Student: How does a binder grip an exposed patch of strands, loops and helix where aromatic rings lie among charges of both signs? That is the problem on YigI, a medium/long-chain acyl-CoA thioesterase from Bacillales, and we begin with a helical minibinder of 85 residues.

Target: MIATDFDQIRSDFETSEFFRHLGLRITRLDEEDVELYLPYKQELDNVQSTVHGGFYMSVLDTMMGLKIRQLGFEAPVTIQMQTQFLKPLIGESMTARAALINQNRSTVLIEGKLFNQAGELIGYSTATFKVSNTRK

Starting binder: SSERERRERYFQNILRAHVEAVADYLEKKGVKLTKRERNQIIDAVVEKVFNGVMAGELKFDPGQDKENYQMLKKLFLEELERVRQ

The predicted pose of the binder on its target:
């Protein structure tokens, strides 16, 4: 039995150049929960809507992958993802969270959520990931 | 008191995230920071803002992130100047 190594999970994500490029920060990662935070990013205030939507998808995919790791699964790979873009993010920071919906032997179904500072849902995804081990 | 400590650690993490975003922006604009300088300045600004908020002398309003950003950028640049003389 191998306990989940939260320090290793944090390192795996924080050393990724893509993770850093998105501007994401891990504000909680422990046996109970995980949270990503995007501090206000001035560059997002005047991007085109298609760039804004691609950014939401990237954050949601990252959030769901991190949640899968926090739950003790390994090597998550996105198979399918569907995203709803509900509200724009302008002039403010964003919080991301995710929750497991269902799991099979080698796949997990997960949902991801983006919230603005007023607590409103601004982005929502469901996704299927392939994983390489079962949750402990 | 344990709940207060948890909320304060979370707030410090949030402050750090915002100050790091300022550092990232400044580096993109051509400000060159050593790893040591970057960490030192971030730590100092986070501490200054945290203490100022706890004492009621500064405001960090989650609904005013543009204003927060400008305040943090000012403090970051002041600290950078102080570190380099």
């Amino acid at each position: 039995m191998i306990a989940t190594d939260f320090d290793q999970i944090r390192s795996d994500f924080e050393t990724s150049e893509f993770f850093r490029h998105l501007g994401l920060r891990i504000t909680r990662l422990d046996e109970e929960d995980v949270e990503l935070y995007l501090p206000y990013k001035q560059e997002l205030d005047n991007v085109q809507s298609t760039v804004h939507g691609g950014f939401y998808m990237s954050v949601l995919d990252t959030m769901m992958g991190l949640k899968i790791r926090q739950l003790g699964f390994e090597a998550p790979v996105t198979i399918q993802m569907q995203t709803q873009f509900l509200k724009p993010l302008i002039g403010e920071s964003m919080t991301a969270r995710a929750a497991l919906i269902n799991q099979n032997r080698s796949t997990v179904l997960i949902e991801g959520k983006l919230f603005n500072q007023a607590g409103e849902l601004i982005g929502y995804s469901t996704a299927t990931f392939k994983v390489s081990n079962t949750r402990k | 008191s344990s709940e207060r400590e948890r909320r304060e650690r979370y707030f410090q993490n949030i402050l750090r995230a915002h100050v790091e975003a300022v550092a990232d922006y400044l580096e993109k604009k051509g400000v060159k920071l050593t790893k040591r300088e970057r960490n030192q300045i971030i730590d100092a600004v986070v501490e200054k803002v945290f203490n100022g908020v706890m004492a009621g002398e500064l405001k960090f309003d989650p609904g005013q992130d543009k204003e927060n950003y400008q305040m943090l950028k000012k403090l970051f640049l002041e600290e950078l100047e102080r570190v380099r003389q």

Tutor: Burying polar groups costs them their water, so they generally need partners in return. Every structure and binding outcome here is computed, not measured. Each candidate edits the parent, the best binder so far, and is compared with it.

Student: What does Y69W do, in the binder's third helix?

Tutor: It is expected to help, and becomes the parent. Tyrosine lies against the target's Y40 and Q42, tryptophan against Y40 and K41. The broader ring may cover this surface better, though contacts also shift elsewhere.

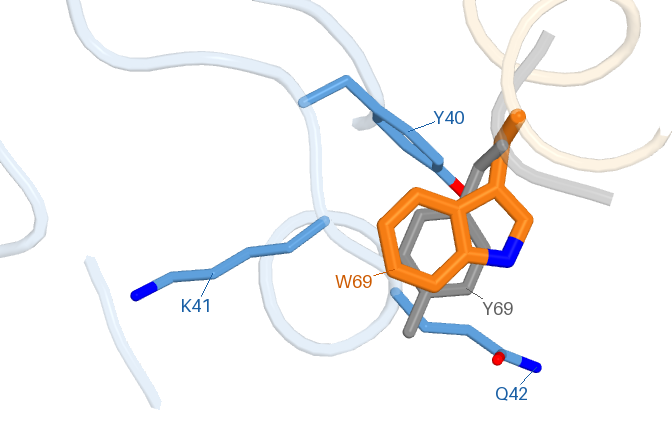
Y69W beside target Y40, K41 and Q42, with the old side chain gray, the new one orange and target residues blue. Throughout, dashed lines are the polar contacts of just the one model drawn; some don't hold up in repeat predictions, and the text doesn't count them.

Student: And Y10E, E20L and P62A?

Tutor: Expect them to hurt badly. In the first helix, position 10 gives up packing on the target's T27 and E35 and its hydrogen bond to E35. Leucine still touches target R25 but cannot pair with its charge, and loop position 62 loses a backbone hydrogen bond to target Q117. Any of these could contribute.

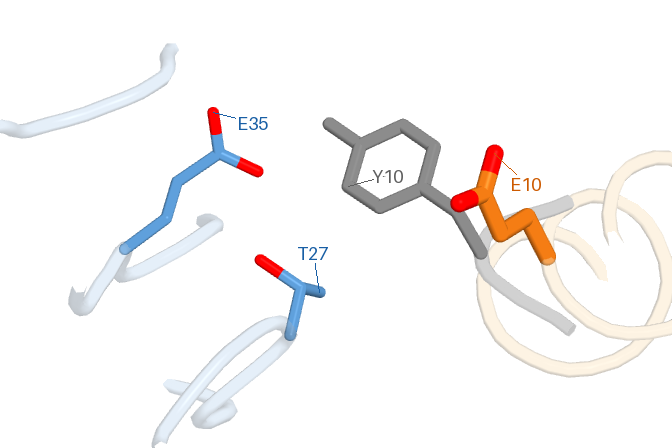
Y10E with target T27 and E35.

Student: What about E20R alone?

Tutor: It is expected to hurt greatly. The parent's glutamate forms a salt bridge with the target's R25, whereas the candidate has no reliable docked position. Setting positive against positive is the likely cause.

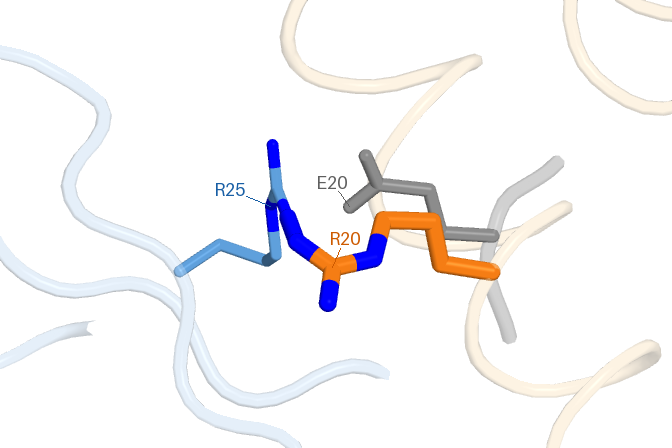
E20R with target R25.

Student: G63A, in the binder's loop?

Tutor: Little change is expected, and the parent stays. Neither residue holds on to the target, so an added methyl group seems tolerable.

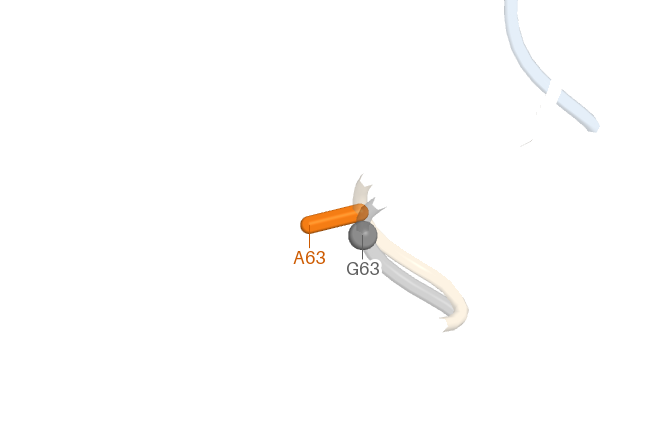
G63A, with no target residue near enough to draw.

Student: How about K28R, D65S and K66D?

Tutor: They are expected to hurt severely. In the parent, K28 pairs with the target's E43, D65 hydrogen-bonds to target S93, and both D65 and K66 rest on target Y40. The candidate's placement is uncertain. Serine may fall short of S93, and the new aspartate may repel target D45.

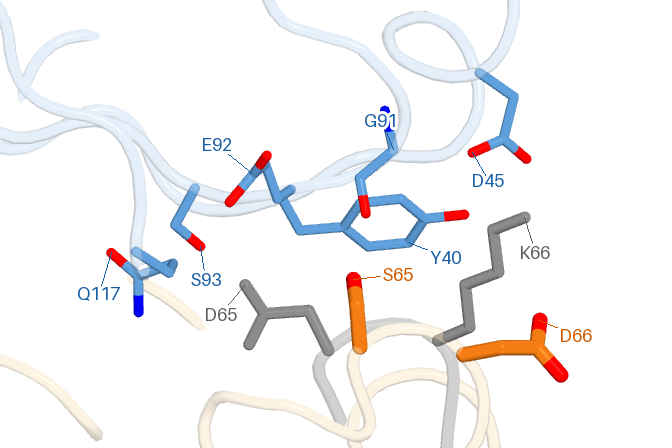
D65S and K66D laid onto the parent's pose, near target Y40, D45 and S93.

Student: A17Y, H18K and E20Q, all in the first helix?

Tutor: This set is expected to hurt a lot. The parent's small A17 nestles against the target's R25, Y37 and P39, while H18 hydrogen-bonds to Y37. No convincing complex emerges after the edits. Tyrosine may crowd that space, but the salt bridge from position 20 is also forfeited.

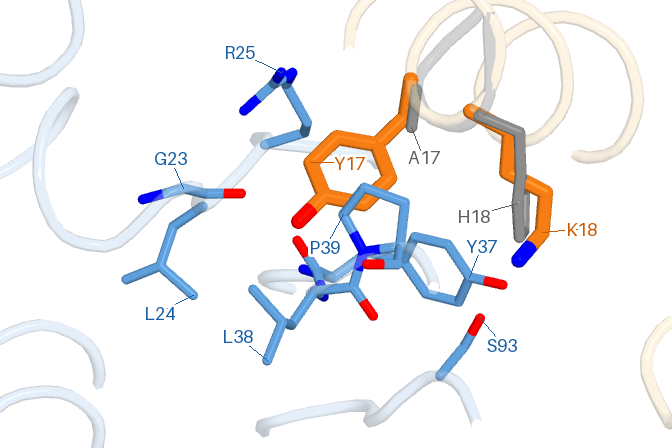
A17Y and H18K laid onto the parent's pose, near target R25, Y37 and P39.

Student: What happens with Y10I?

Tutor: By itself it is expected to hurt heavily. Isoleucine keeps none of tyrosine's steady contacts with the target's T27 and E35. Being hydrophobic is apparently insufficient without the ring's reach and its hydroxyl.

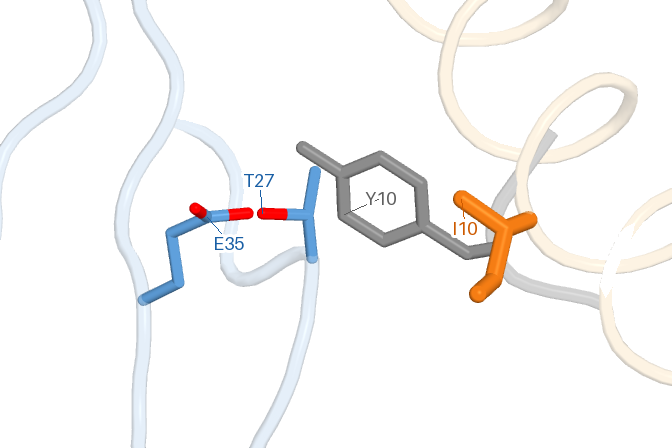
Y10I with target T27 and E35.

Student: And Y10L, I14M and Y25F?

Tutor: Together they are expected to hurt sharply. L10 loses hold of the target, M14 keeps the target's Y37 but not T27, and F25 lacks the hydroxyl that bonded to target Q42. Given Y10I, losing that tyrosine might be enough.

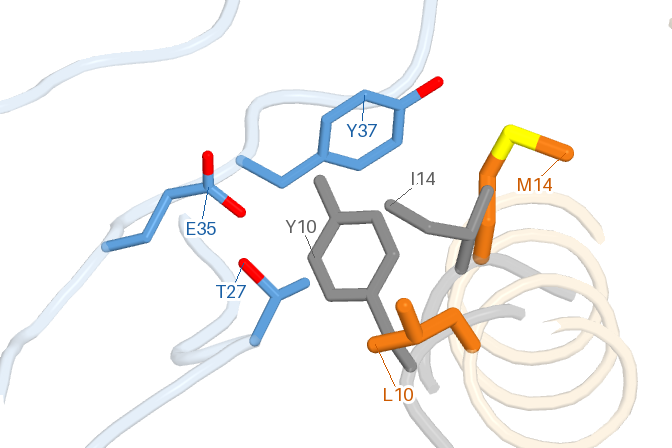
I14M and Y10L with target T27, E35 and Y37.

Student: I14L only moves a branch. How does it fare?

Tutor: It is expected to hurt, though less dramatically. Isoleucine spans the target's T27 and Y37, while leucine touches just Y37. Branching near the backbone may fill this spot better.

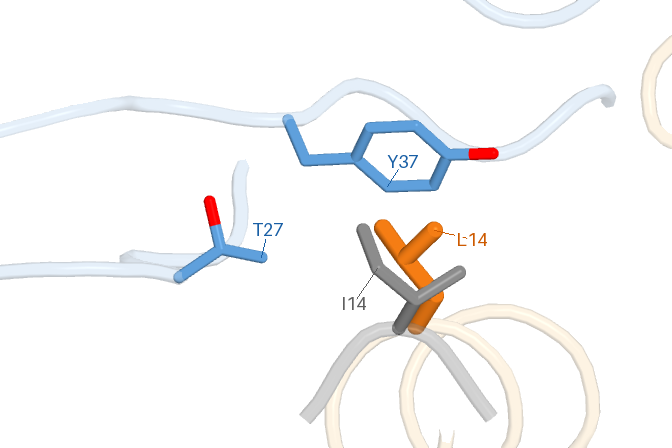
I14L with target T27 and Y37.

Student: H18T, E20Q and A21E?

Tutor: They are expected to hurt substantially. The parent's H18 bonds to the target's Y37, E20 pairs with R25, and A21 sits on P39. The candidate has no trustworthy pose, perhaps because it removes a useful charge while pushing another against proline's nonpolar ring.

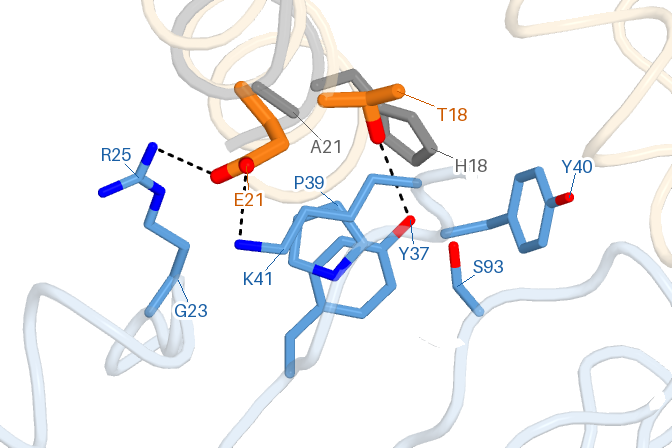
A21E and H18T near target R25, Y37 and P39.

Student: What of E20Q, Y25E and K66N?

Tutor: Expect these to hurt badly as well. They replace the binder residues that meet the target's R25, Q42 and Y40, respectively, and the docking becomes unreliable. Glutamine resembles glutamate without the charge, but its share of the damage is unknown.

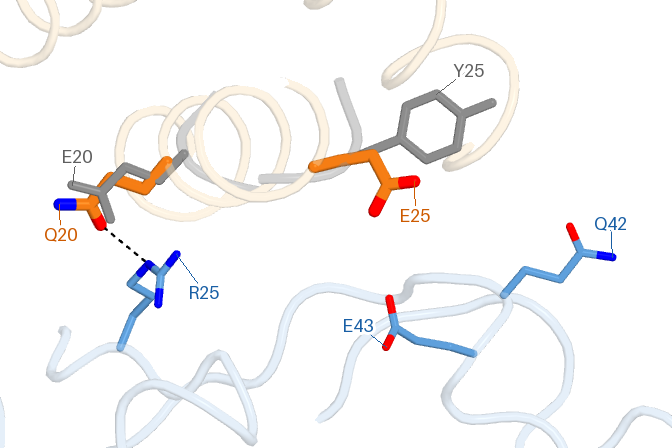
E20Q and Y25E near target R25, Q42 and E43.

Student: K28P puts proline in the first helix. What follows?

Tutor: It is expected to make no real difference, so the parent stands. The salt bridge to the target's E43 disappears, while binder K66 gains one to target D45. The first may be dispensable, or the second may compensate.

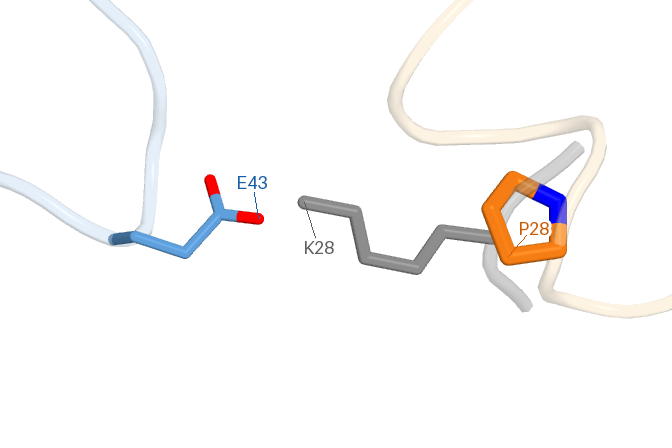
K28P with target E43.

Student: E20K, D65K and K66R?

Tutor: The trio is expected to hurt greatly. The acids that served the target's R25 and S93 both become lysines, and arginine replaces the lysine on target Y40. No dependable pose remains. Repulsion from R25 would fit what E20R shows.

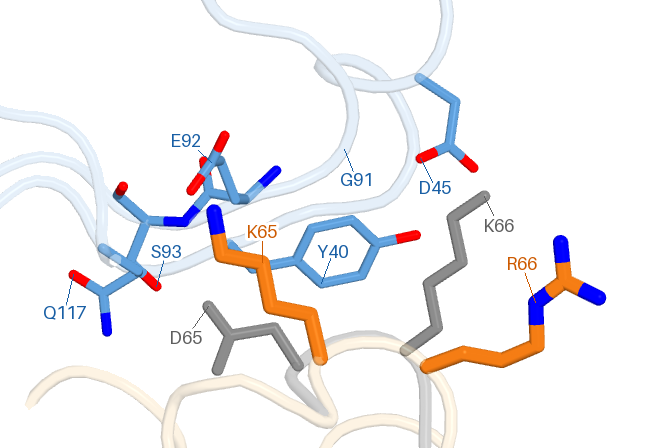
D65K and K66R laid onto the parent's pose, near target Y40, D45 and S93.

Student: R6K, P62K and G63A?

Tutor: This combination is expected to help, and is the new parent. R6 in the first helix sat near the target's like-charged R28, whereas K6 finds a salt bridge with target E32. K62 retains the backbone bond to target Q117, A63 stays uninvolved, and K66 pairs with target D45. Better charge matching is plausible, but neither new lysine is tested alone.

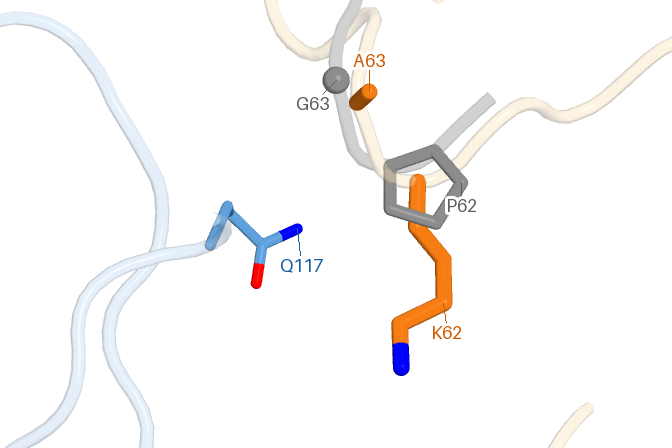
P62K and G63A with target Q117.

Student: Then A17E, E20S and K66Q?

Tutor: They are expected to hurt severely. The binder surrenders the charges that paired with the target's R25 and D45, and puts a bulkier acid where alanine met Y37 and P39. Its placement is too uncertain to say which matters most.

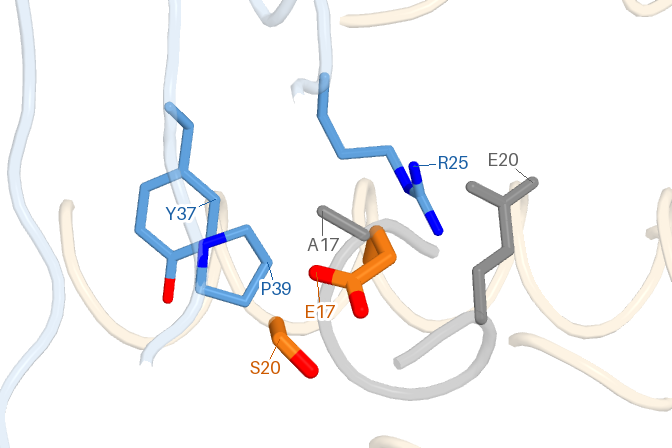
A17E and E20S near target R25, Y37 and P39.

Student: H18N, K29Q and K66R?

Tutor: These are expected to help, and all carry forward. Asparagine preserves histidine's hydrogen bond to the target's Y37, though it leaves P39. R66 keeps lysine's contacts with target Y40 and D45, and position 29 has no steady contact either way. Meanwhile, binder K62 now pairs with target E35 and lies on Y37. That may explain the gain, but no single edit can claim it.

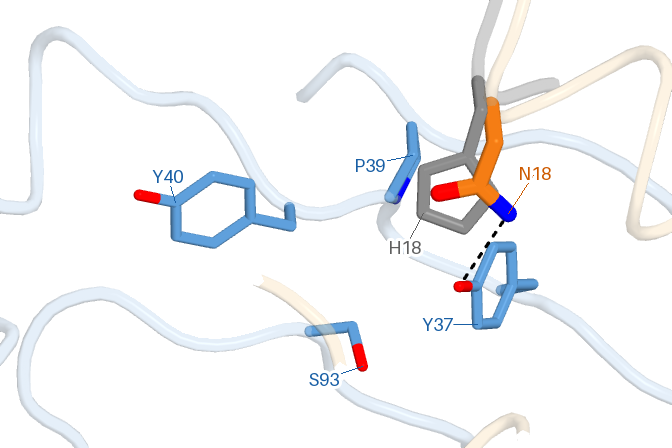
H18N with target Y37, P39, Y40 and S93.

Student: What does D65Y do?

Tutor: It is expected to hurt a great deal. Aspartate fits against the target's Y40, S93 and Q117, hydrogen-bonding to both the side chain and backbone of S93. With tyrosine, no credible pose is found. The ring probably disrupts that close polar fit, even though it removes a like charge near target E92.

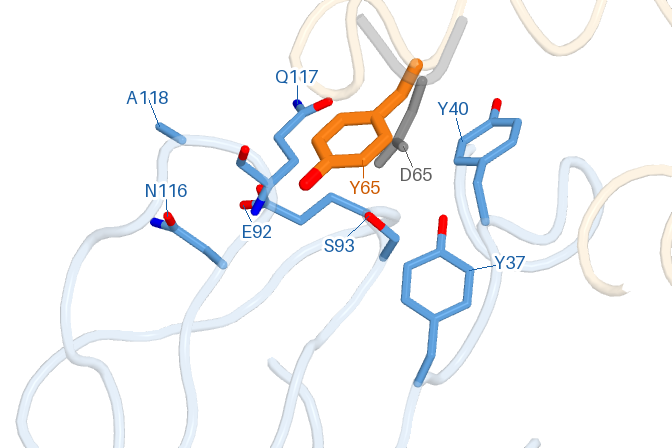
D65Y laid onto the parent's pose, near target Y40, E92, S93 and Q117.

Student: A21E, K28L and Q70E?

Tutor: Expect them to hurt considerably. In the parent, A21 rests on the target's P39, K28 pairs with E43, and Q70 only grazes Q42. The candidate does not dock convincingly. Since K28P was tolerated earlier, suspicion leans toward the added acids, especially the one facing P39.

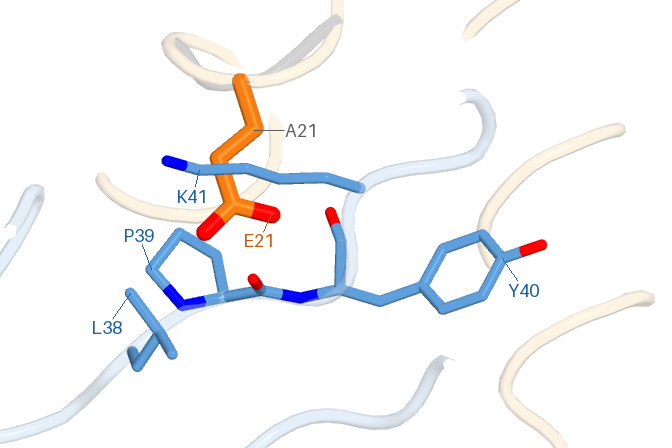
A21E laid onto the parent's pose, near target P39, Y40 and K41.

Student: And K6Q, I14M and N18P?

Tutor: They are expected to hurt badly. They remove the charge that met the target's E32, reshape the residue spanning T27 and Y37, and drop a hydrogen-bond partner for Y37. The pose is unresolved, and a proline in mid-helix may also distort the binder.

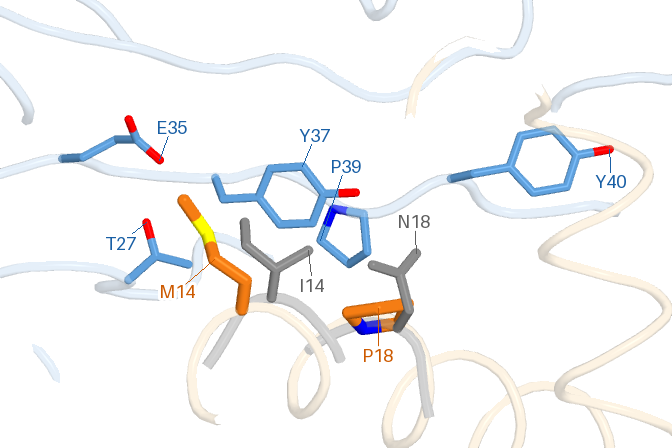
I14M and N18P laid onto the parent's pose, near target T27, E35 and Y37.

Student: Which design is best overall?

Tutor: The one carrying R6K, H18N, K29Q, P62K, G63A, K66R and Y69W. It is predicted to bind far better than the start, with a confidently modelled interface.

Final binder: SSEREKRERYFQNILRANVEAVADYLEKQGVKLTKRERNQIIDAVVEKVFNGVMAGELKFDKAQDRENWQMLKKLFLEELERVRQ

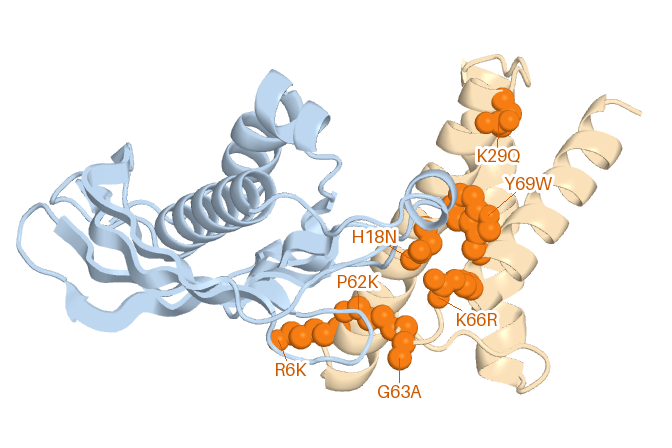
The final complex, with the target pale blue, the binder pale orange and side chains changed from the start as orange spheres.

Student: So what does this target want?

Tutor: Along the binder's first helix, the predictions favor tyrosine at 10 for the target's T27 and E35, isoleucine at 14 for T27 and Y37, and glutamate at 20 for R25. In the third helix, they favor aspartate at 65 for target S93 and tryptophan at 69 against Y40.

With less certainty, since these positions change only in groups, they favor alanines at 17 and 21, a hydrogen-bonding residue such as asparagine at 18, and positive side chains at 6, 62 and 66 for the target's E32, E35 and D45. Positions 28 and 63 look more forgiving. Avoid a positive charge facing target R25, aliphatic substitutes for the binder's Y10, a large ring at 65 and, probably, bulk or charge against target P39.